Side-chain substitutions in a nanobody against a rhodanese-related sulfurtransferase

The target is a rhodanese-related sulfurtransferase from Lishizhenia.

Target sequence: MGLLQKLFGPKTDFQALKDKGAILLDVRNPGEVKSAGIKAAINIPLQNLSSKEITKLKSKNKPVVCVCASGVRSNMAKSKLKAAGIDAYNGGAWSRMKPYFG

Starting nanobody, numbered sequentially along the chain: EVQLVESGGGLVQAGGSLRLSCAASGSIADSLQMRWYRQAPGKQRELVASITSSGITNYVDSVKGRFTISRDNAENTLYLQMNSLKPEDTAVYYCWDFDLVDSDGDYWGQGTQVTVSS

In silico complex, binder last:
């Protein structure tokens, strides 16, 4: 995280995104979120992240931070949202967002 | 200030039905997600069901097939239809709305008590 991140680009400032009113999107399945998660996150499993759901997210005009268990599904979610014109970010594992989103 | 008020709880025999309501003081039409939680005595509050603005529903396994979450945007009301009630469903039930809960995130109404007798 440290050296490679410093060499290859700026770090995402998740506190700044939270301060701008970013929506936290958890794309894990409900069973995963039931046992552990962030209450303030919206849970839409990646397979259910349809164009209809994306249109509703876009209408809020806010950044979206995507999370999941490890960062793989949330990177896919971020890509789908960015393709639709949403200011989207990969937050990685959901637990990493607890300091910012609670 | 927006408020959520739960109602419709009561005492019911096992196998019975109840319909819970959650009235919002503001519009829920653009709410991204609403949820029902419950808290049994001595237990932590747990998710029961959720519904997105486009109508995608999710349920915990213990209520799947018995409970139905729905919303009426014209009446600004969230519902939980509870069928085939069991004693383990006894709890105080709380509603939650992503867009109407303040930034502190821990605001809960008084809830509505559901008691299922054996």
């Amino acid at each position: 995280m440290g050296l490679l991140q410093k060499l290859f680009g700026p770090k995402t400032d998740f506190q700044a995104l939270k301060d701008k009113g970013a929506i936290l999107l958890d794309v894990r399945n409900p069973g995963e979120v039931k046992s552990a998660g962030i209450k303030a996150a919206i849970n839409i499993p990646l397979q259910n992240l349809s164009s209809k759901e994306i249109t509703k997210l876009k209408s809020k005009n806010k950044p979206v931070v995507c999370v999941c268990a490890s960062g793989v599904r949330s990177n896919m979610a971020k890509s789908k949202l960015k393709a639709a014109g949403i200011d989207a970010y990969n937050g990685g594992a959901w637990s990493r967002m607890k300091p910012y989103f609670g | 200030e927006v408020q959520l008020v739960e109602s419709g709880g009561g005492l019911v025999q096992a196998g019975g039905s109840l319909r819970l309501s959650c009235a919002a003081s503001g519009s829920i039409a653009d709410s991204l997600q609403m949820r029902w939680y419950r808290q049994a005595p001595g237990k932590q509050r747990e998710l029961v069901a959720s519904i997105t603005s486009s109508g995608i529903t999710n349920y915990v396994d213990s209520v799947k097939g018995r409970f139905t979450i729905s919303r009426d945007n014209a009446e600004n009301t969230l519902y939980l239809q509870m069928n085939s009630l069991k004693p383990e469903d006894t709890a105080v039930y709380y509603c939650w709305d992503f867009d109407l809960v303040d930034s502190d995130g821990d605001y809960w109404g008084q809830g509505t008590q559901v008691t299922v007798s054996s």

All structures and changes in binding described here come from computer prediction, not from laboratory measurement.

In the binder's CDR1, the backbone of D30 hydrogen-bonds to target K60, and in CDR2, S53 rests against target K56. What happens with D30->S and S53->Y? Predicted binding is about the same, and the starting design remains the running best. S30 keeps the backbone bond and adds one to target K56, while Y53 still lies against K56. A backbone bond needs no particular side chain, which may explain the tolerance at position 30.

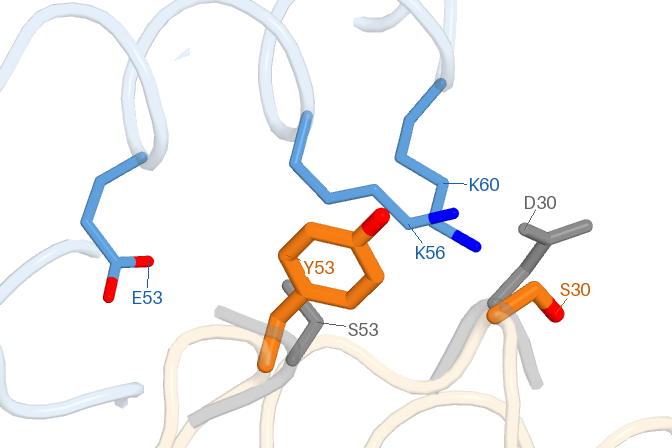
D30->S and S53->Y near target E53, K56 and K60, with old side chains in gray, new ones in orange and target residues in blue. Throughout, dashed lines are the polar contacts of just the one model drawn; the description keeps to bonds found in a majority of the models.

Binder L32 in CDR1 nestles against target I42, K56 and K60, while S54 in CDR2 touches target K52 and hydrogen-bonds to target E53. How do L32->N and S54->E fare together? The variant underperforms in silico and is dropped. It yields no reliable binding pose. Asparagine may suit the greasy I42 surface poorly, and glutamate may repel E53, but the two effects cannot be separated.

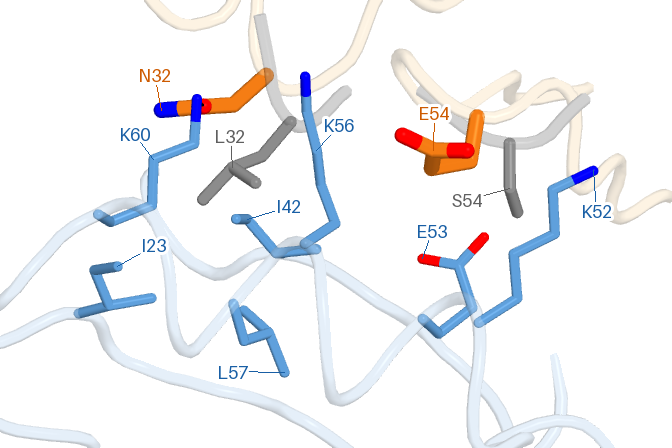
L32->N and S54->E with target I42, K52, E53, K56 and K60.

In the binder's CDR3, D102 has no steady contact and D106 forms a salt bridge with target K39. What is the effect of D102->S with D106->Y? The pair is predicted to improve binding greatly and becomes the running best. S102 also lacks a steady contact, but Y106 lies against target K39 and A40. Binder L100 now meets target I23 and K60, while binder D99 loses its salt bridge to K60. A ring covering alanine and the hydrocarbon stem of lysine may be worth more than an exposed ion pair, though this variant isolates neither substitution.

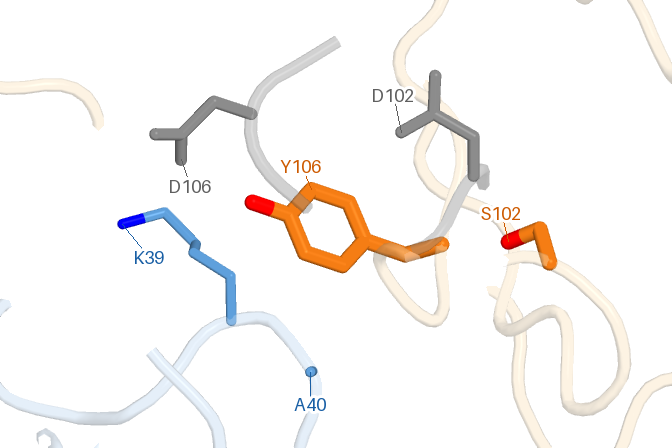
D106->Y and D102->S with target K39 and A40, the old binder laid onto the new pose.

Binder W96, at the base of CDR3, only grazes target K39 in the running best. What does W96->Y do? It is predicted to be severely damaging and is discarded. The model finds no dependable pose. So light a contact does not explain the loss; perhaps the larger ring supports the shape of CDR3.

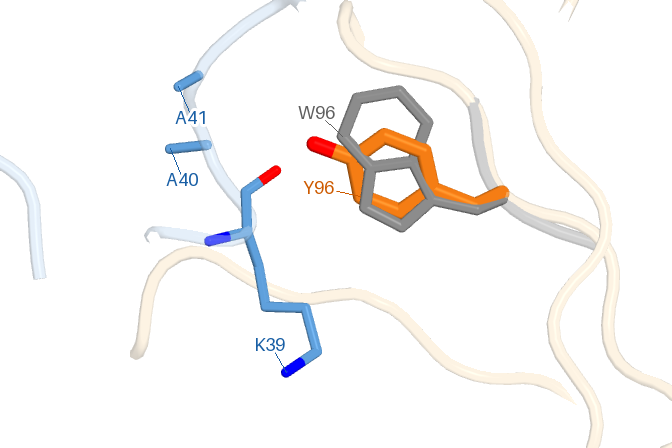
W96->Y with target K39, A40 and A41, the variant laid onto the earlier design's pose.

Binder S54 still touches target K52 and bonds to E53, and binder L100 contacts target I23 and K60. Where do S54->F and L100->I leave the design? They score below the running best, which stands. F54 spreads across target K52, E53 and K56 but cannot supply the hydrogen bond, and I100 keeps target I23 while trading K60 for K62. The lost bond is a plausible cost, although either substitution could be responsible.

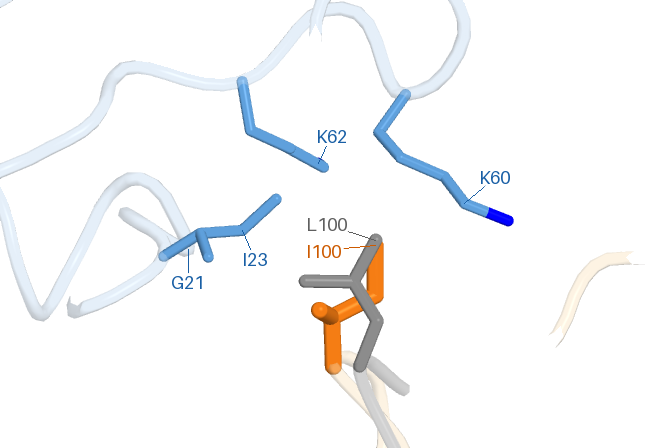
L100->I with target G21, I23, K60 and K62.

Binder Q33 in CDR1 leans on target I42 and hydrogen-bonds to the backbone of target N43. What follows from Q33->E? The predicted effect is negative, so glutamine stays. E33 retains both interactions, leaving the decline unexplained by contacts. One possibility is that a charge is costly to bury beside I42.

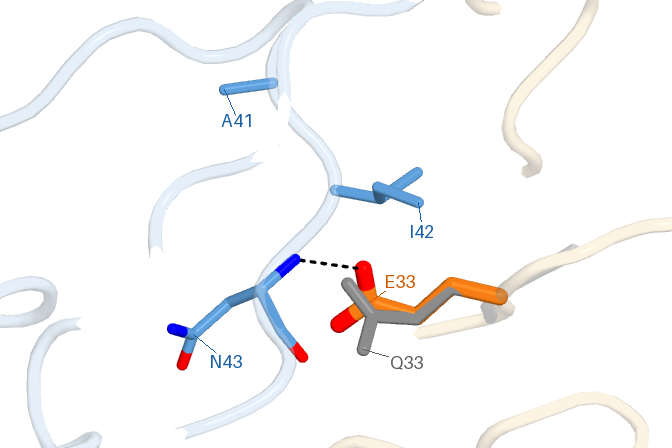
Q33->E with target A41, I42 and N43.

Binder N58 in CDR2 touches target P30, and binder L100 lies against target I23 and K60. How does the design respond to N58->Y and L100->P? This variant outperforms the running best in silico and replaces it. Y58 sits on P30, and P100 keeps only I23. Binder F98 gains contact with target A40 and A41, while binder R35 loses its bond to the target K39 backbone. Aromatic rings pair well with proline, and a proline in CDR3 may stiffen the loop, so either substitution could contribute.

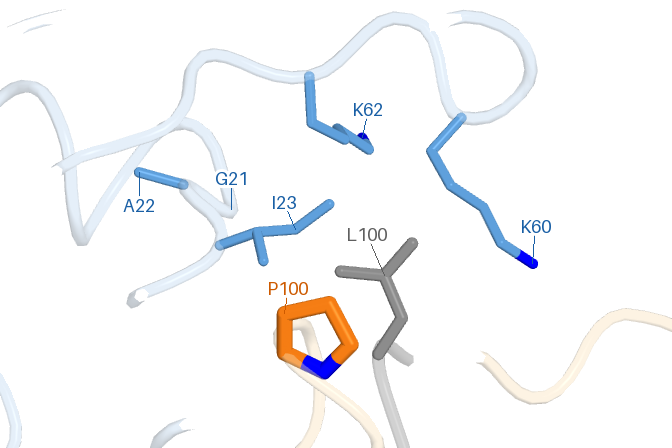
L100->P with target G21, A22, I23, K60 and K62.

Binder F98 in CDR3 now covers target I23, A40, A41 and I42. What comes of F98->Y? It is predicted to be advantageous and is carried forward. Y98 keeps all that packing and adds a hydrogen bond to the backbone of target L24, in a strand. The new hydroxyl probably accounts for the gain, finding a polar partner beside a nonpolar patch.

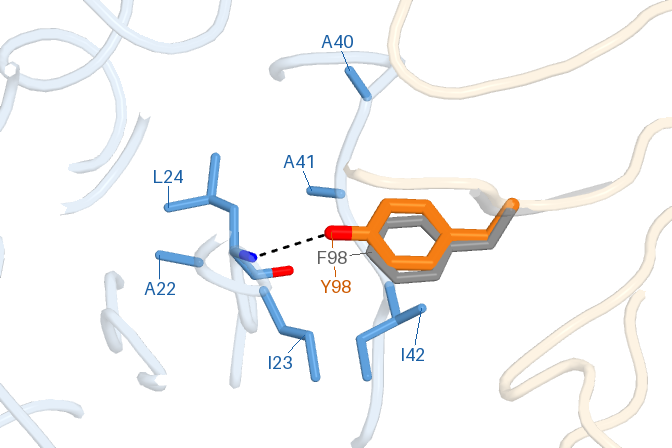
F98->Y with target I23, L24, A40, A41 and I42.

Binder Y58 rests on target P30, and binder Y106 on target K39 and A40. What is the result of Y58->V with Y106->R? The pair is predicted to impair binding severely and is not kept. No trustworthy pose emerges. Both rings are gone, valine has a short reach, and arginine brings positive charge toward K39; any of these might matter.

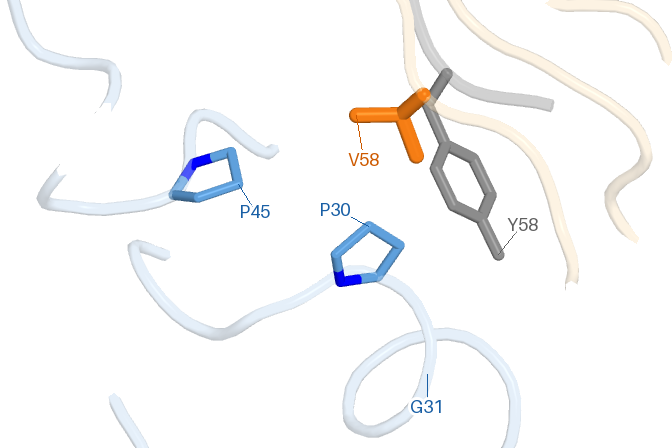
Y58->V with target P30, G31 and P45.

With binder Y106 still against target K39 and A40, how does Y106->I fare alone? It scores far below the running best, so tyrosine stays. I106 reaches only A40. Elsewhere, binder Q33 loses target I42, binder W96 loses target K39, and binder Y98 loses its bond to target L24; new contacts from binder D99 and P100 to target K60 do not compensate. Hydrophobicity alone seems insufficient here, and the broad ring may help seat the whole interface.

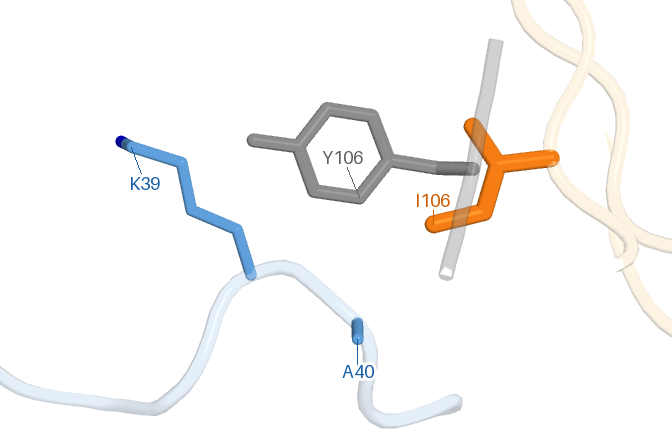
Y106->I with target K39 and A40.

Binder S53 touches target K56, and G105 in CDR3 just brushes target A40. What do S53->P and G105->S bring? The variant underperforms in silico and is set aside. P53 still meets K56, and S105 contacts A40 and hydrogen-bonds to target K18, but binder W96 and framework residue W108 both lose target K39. Adding proline or removing glycine restricts the backbone, so either could have shifted the loops unfavorably.

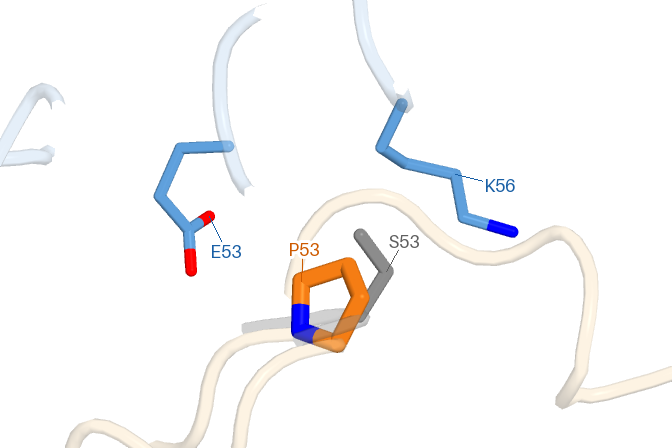
S53->P with target E53 and K56.

Binder T52 in CDR2 both touches and hydrogen-bonds to target E53, while binder S53 lies against target K56. What happens with T52->V and S53->E? The pair is predicted to be tolerated, with no clear gain, and the running best is unchanged. V52 loses the bond and only skims target N43, I44 and E53. Binder E53 keeps the K56 contact, and both it and binder D30 form salt bridges with target K60. These may offset the lost bond.

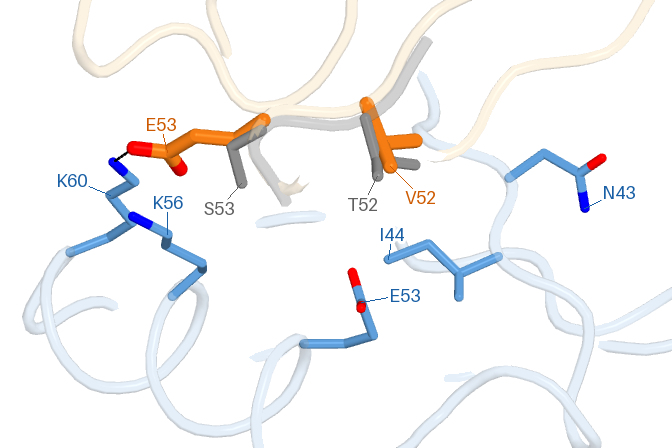
T52->V and S53->E with target N43, I44, E53, K56 and K60.

Binder Y98 covers target I23, A40, A41 and I42 and bonds to L24, whereas binder S102 makes only faint contact with target K18. How do Y98->S and S102->R compare with the running best? The predicted effect is negative, and neither is retained. S98 keeps just a light touch on I42. Binder R102 and S103 make backbone bonds to K18, and binder R35 regains its bond to target K39. These additions probably cannot replace the ring's packing and its L24 bond, though the substitutions are not separated.

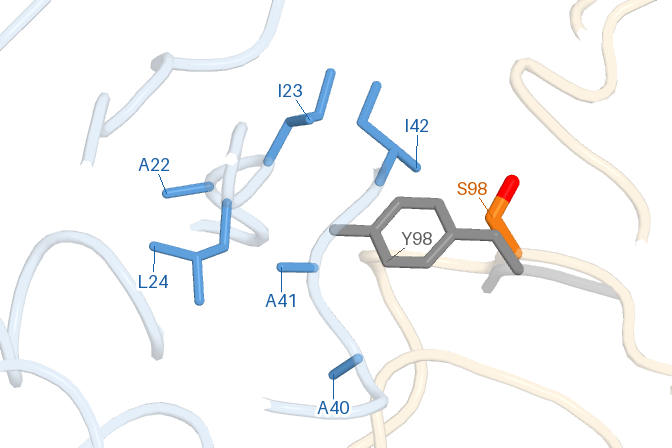
Y98->S with target I23, L24, A40, A41 and I42.

Binder L32 now sits among target I23, I42, L57 and K60, and binder Y58 remains on target P30. What is the effect of L32->S with Y58->G? They are predicted to be highly damaging and are dropped. The model cannot place the binder with confidence. Both substitutions remove nonpolar surface, at separate parts of the interface, and their shares of the loss are unknown.

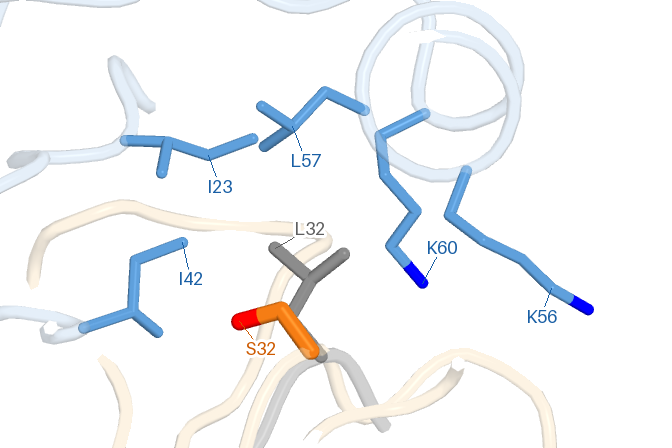
L32->S with target I23, I42, K56, L57 and K60, the variant laid onto the earlier design's pose.

Binder Y98 bonds to target L24 beside the I23 and I42 patch, and binder Y106 covers target K39 and A40. What do Y98->F and Y106->D do together? The variant scores far below the running best, and both tyrosines stay. F98 touches only I23 and I42, while D106 has no steady contact, not even its original salt bridge. Binder W96 loses K39, although binder R35 bonds to its backbone again. The result fits the earlier single substitutions, which favored tyrosine at each position.

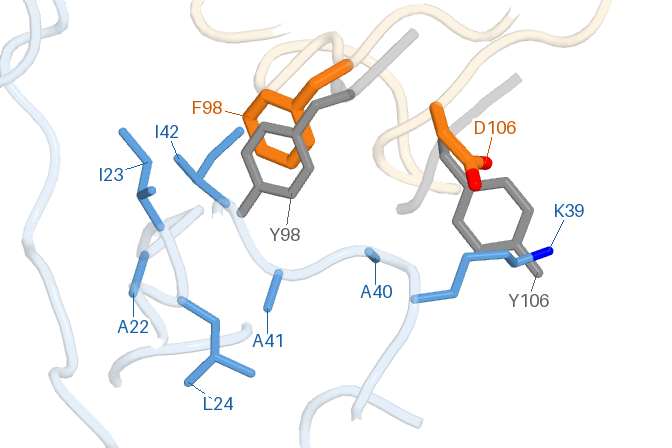
Y98->F and Y106->D with target I23, L24, K39, A40, A41 and I42.

Binder Y58 lies against target P30. What does Y58->F change? Predicted binding is essentially level, and the running best keeps tyrosine. F58 makes the same contact, suggesting that the ring provides it and the hydroxyl is dispensable.

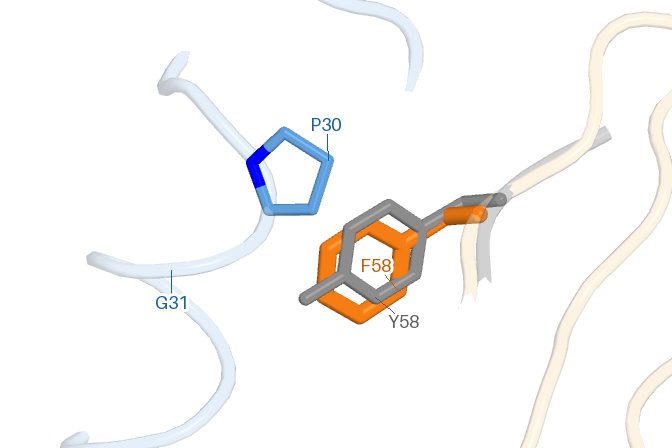
Y58->F with target P30 and G31.

The best design overall carries N58->Y, F98->Y, L100->P, D102->S and D106->Y. It is predicted to bind far better than the starting nanobody, with a confidently modelled interface.

Final sequence: EVQLVESGGGLVQAGGSLRLSCAASGSIADSLQMRWYRQAPGKQRELVASITSSGITYYVDSVKGRFTISRDNAENTLYLQMNSLKPEDTAVYYCWDYDPVSSDGYYWGQGTQVTVSS

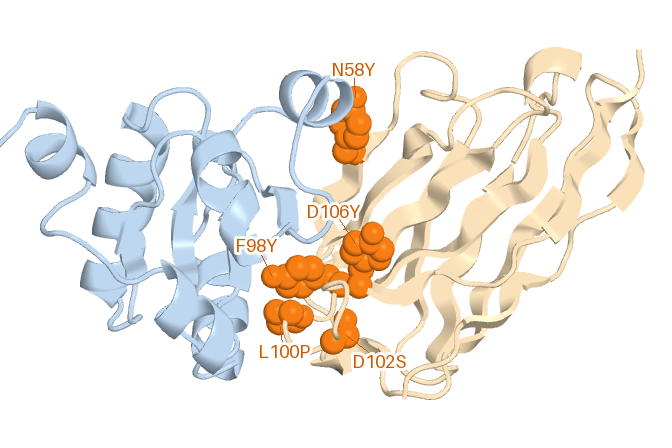
The final complex, with the target in pale blue, the binder in pale orange and side chains that differ from the start as orange spheres.

The predictions favor a binder that covers the target's nonpolar surface around I23, A40 and I42, along with the stem of K39. The clearest preferences in the binder are tyrosine at 98, whose hydroxyl reaches the target L24 backbone, tyrosine at 106 against target K39 and A40, tryptophan at 96, and neutral glutamine at 33. Paired substitutions give weaker support for leucine at 32, proline at 100, and serine at 54 bonding to target E53. At binder position 58, tyrosine and phenylalanine serve about equally against target P30, while positions 30, 52 and 53 allow some variation.

The predictions disfavor replacing the rings at 96, 98 and 106 with smaller side chains or putting a negative charge at 33, and they call for caution with polar residues at 32 and small ones at 58. Although this face of the target is rich in lysine, added salt bridges bring no evident net gain, and the modelled advantage lies with well-fitted rings.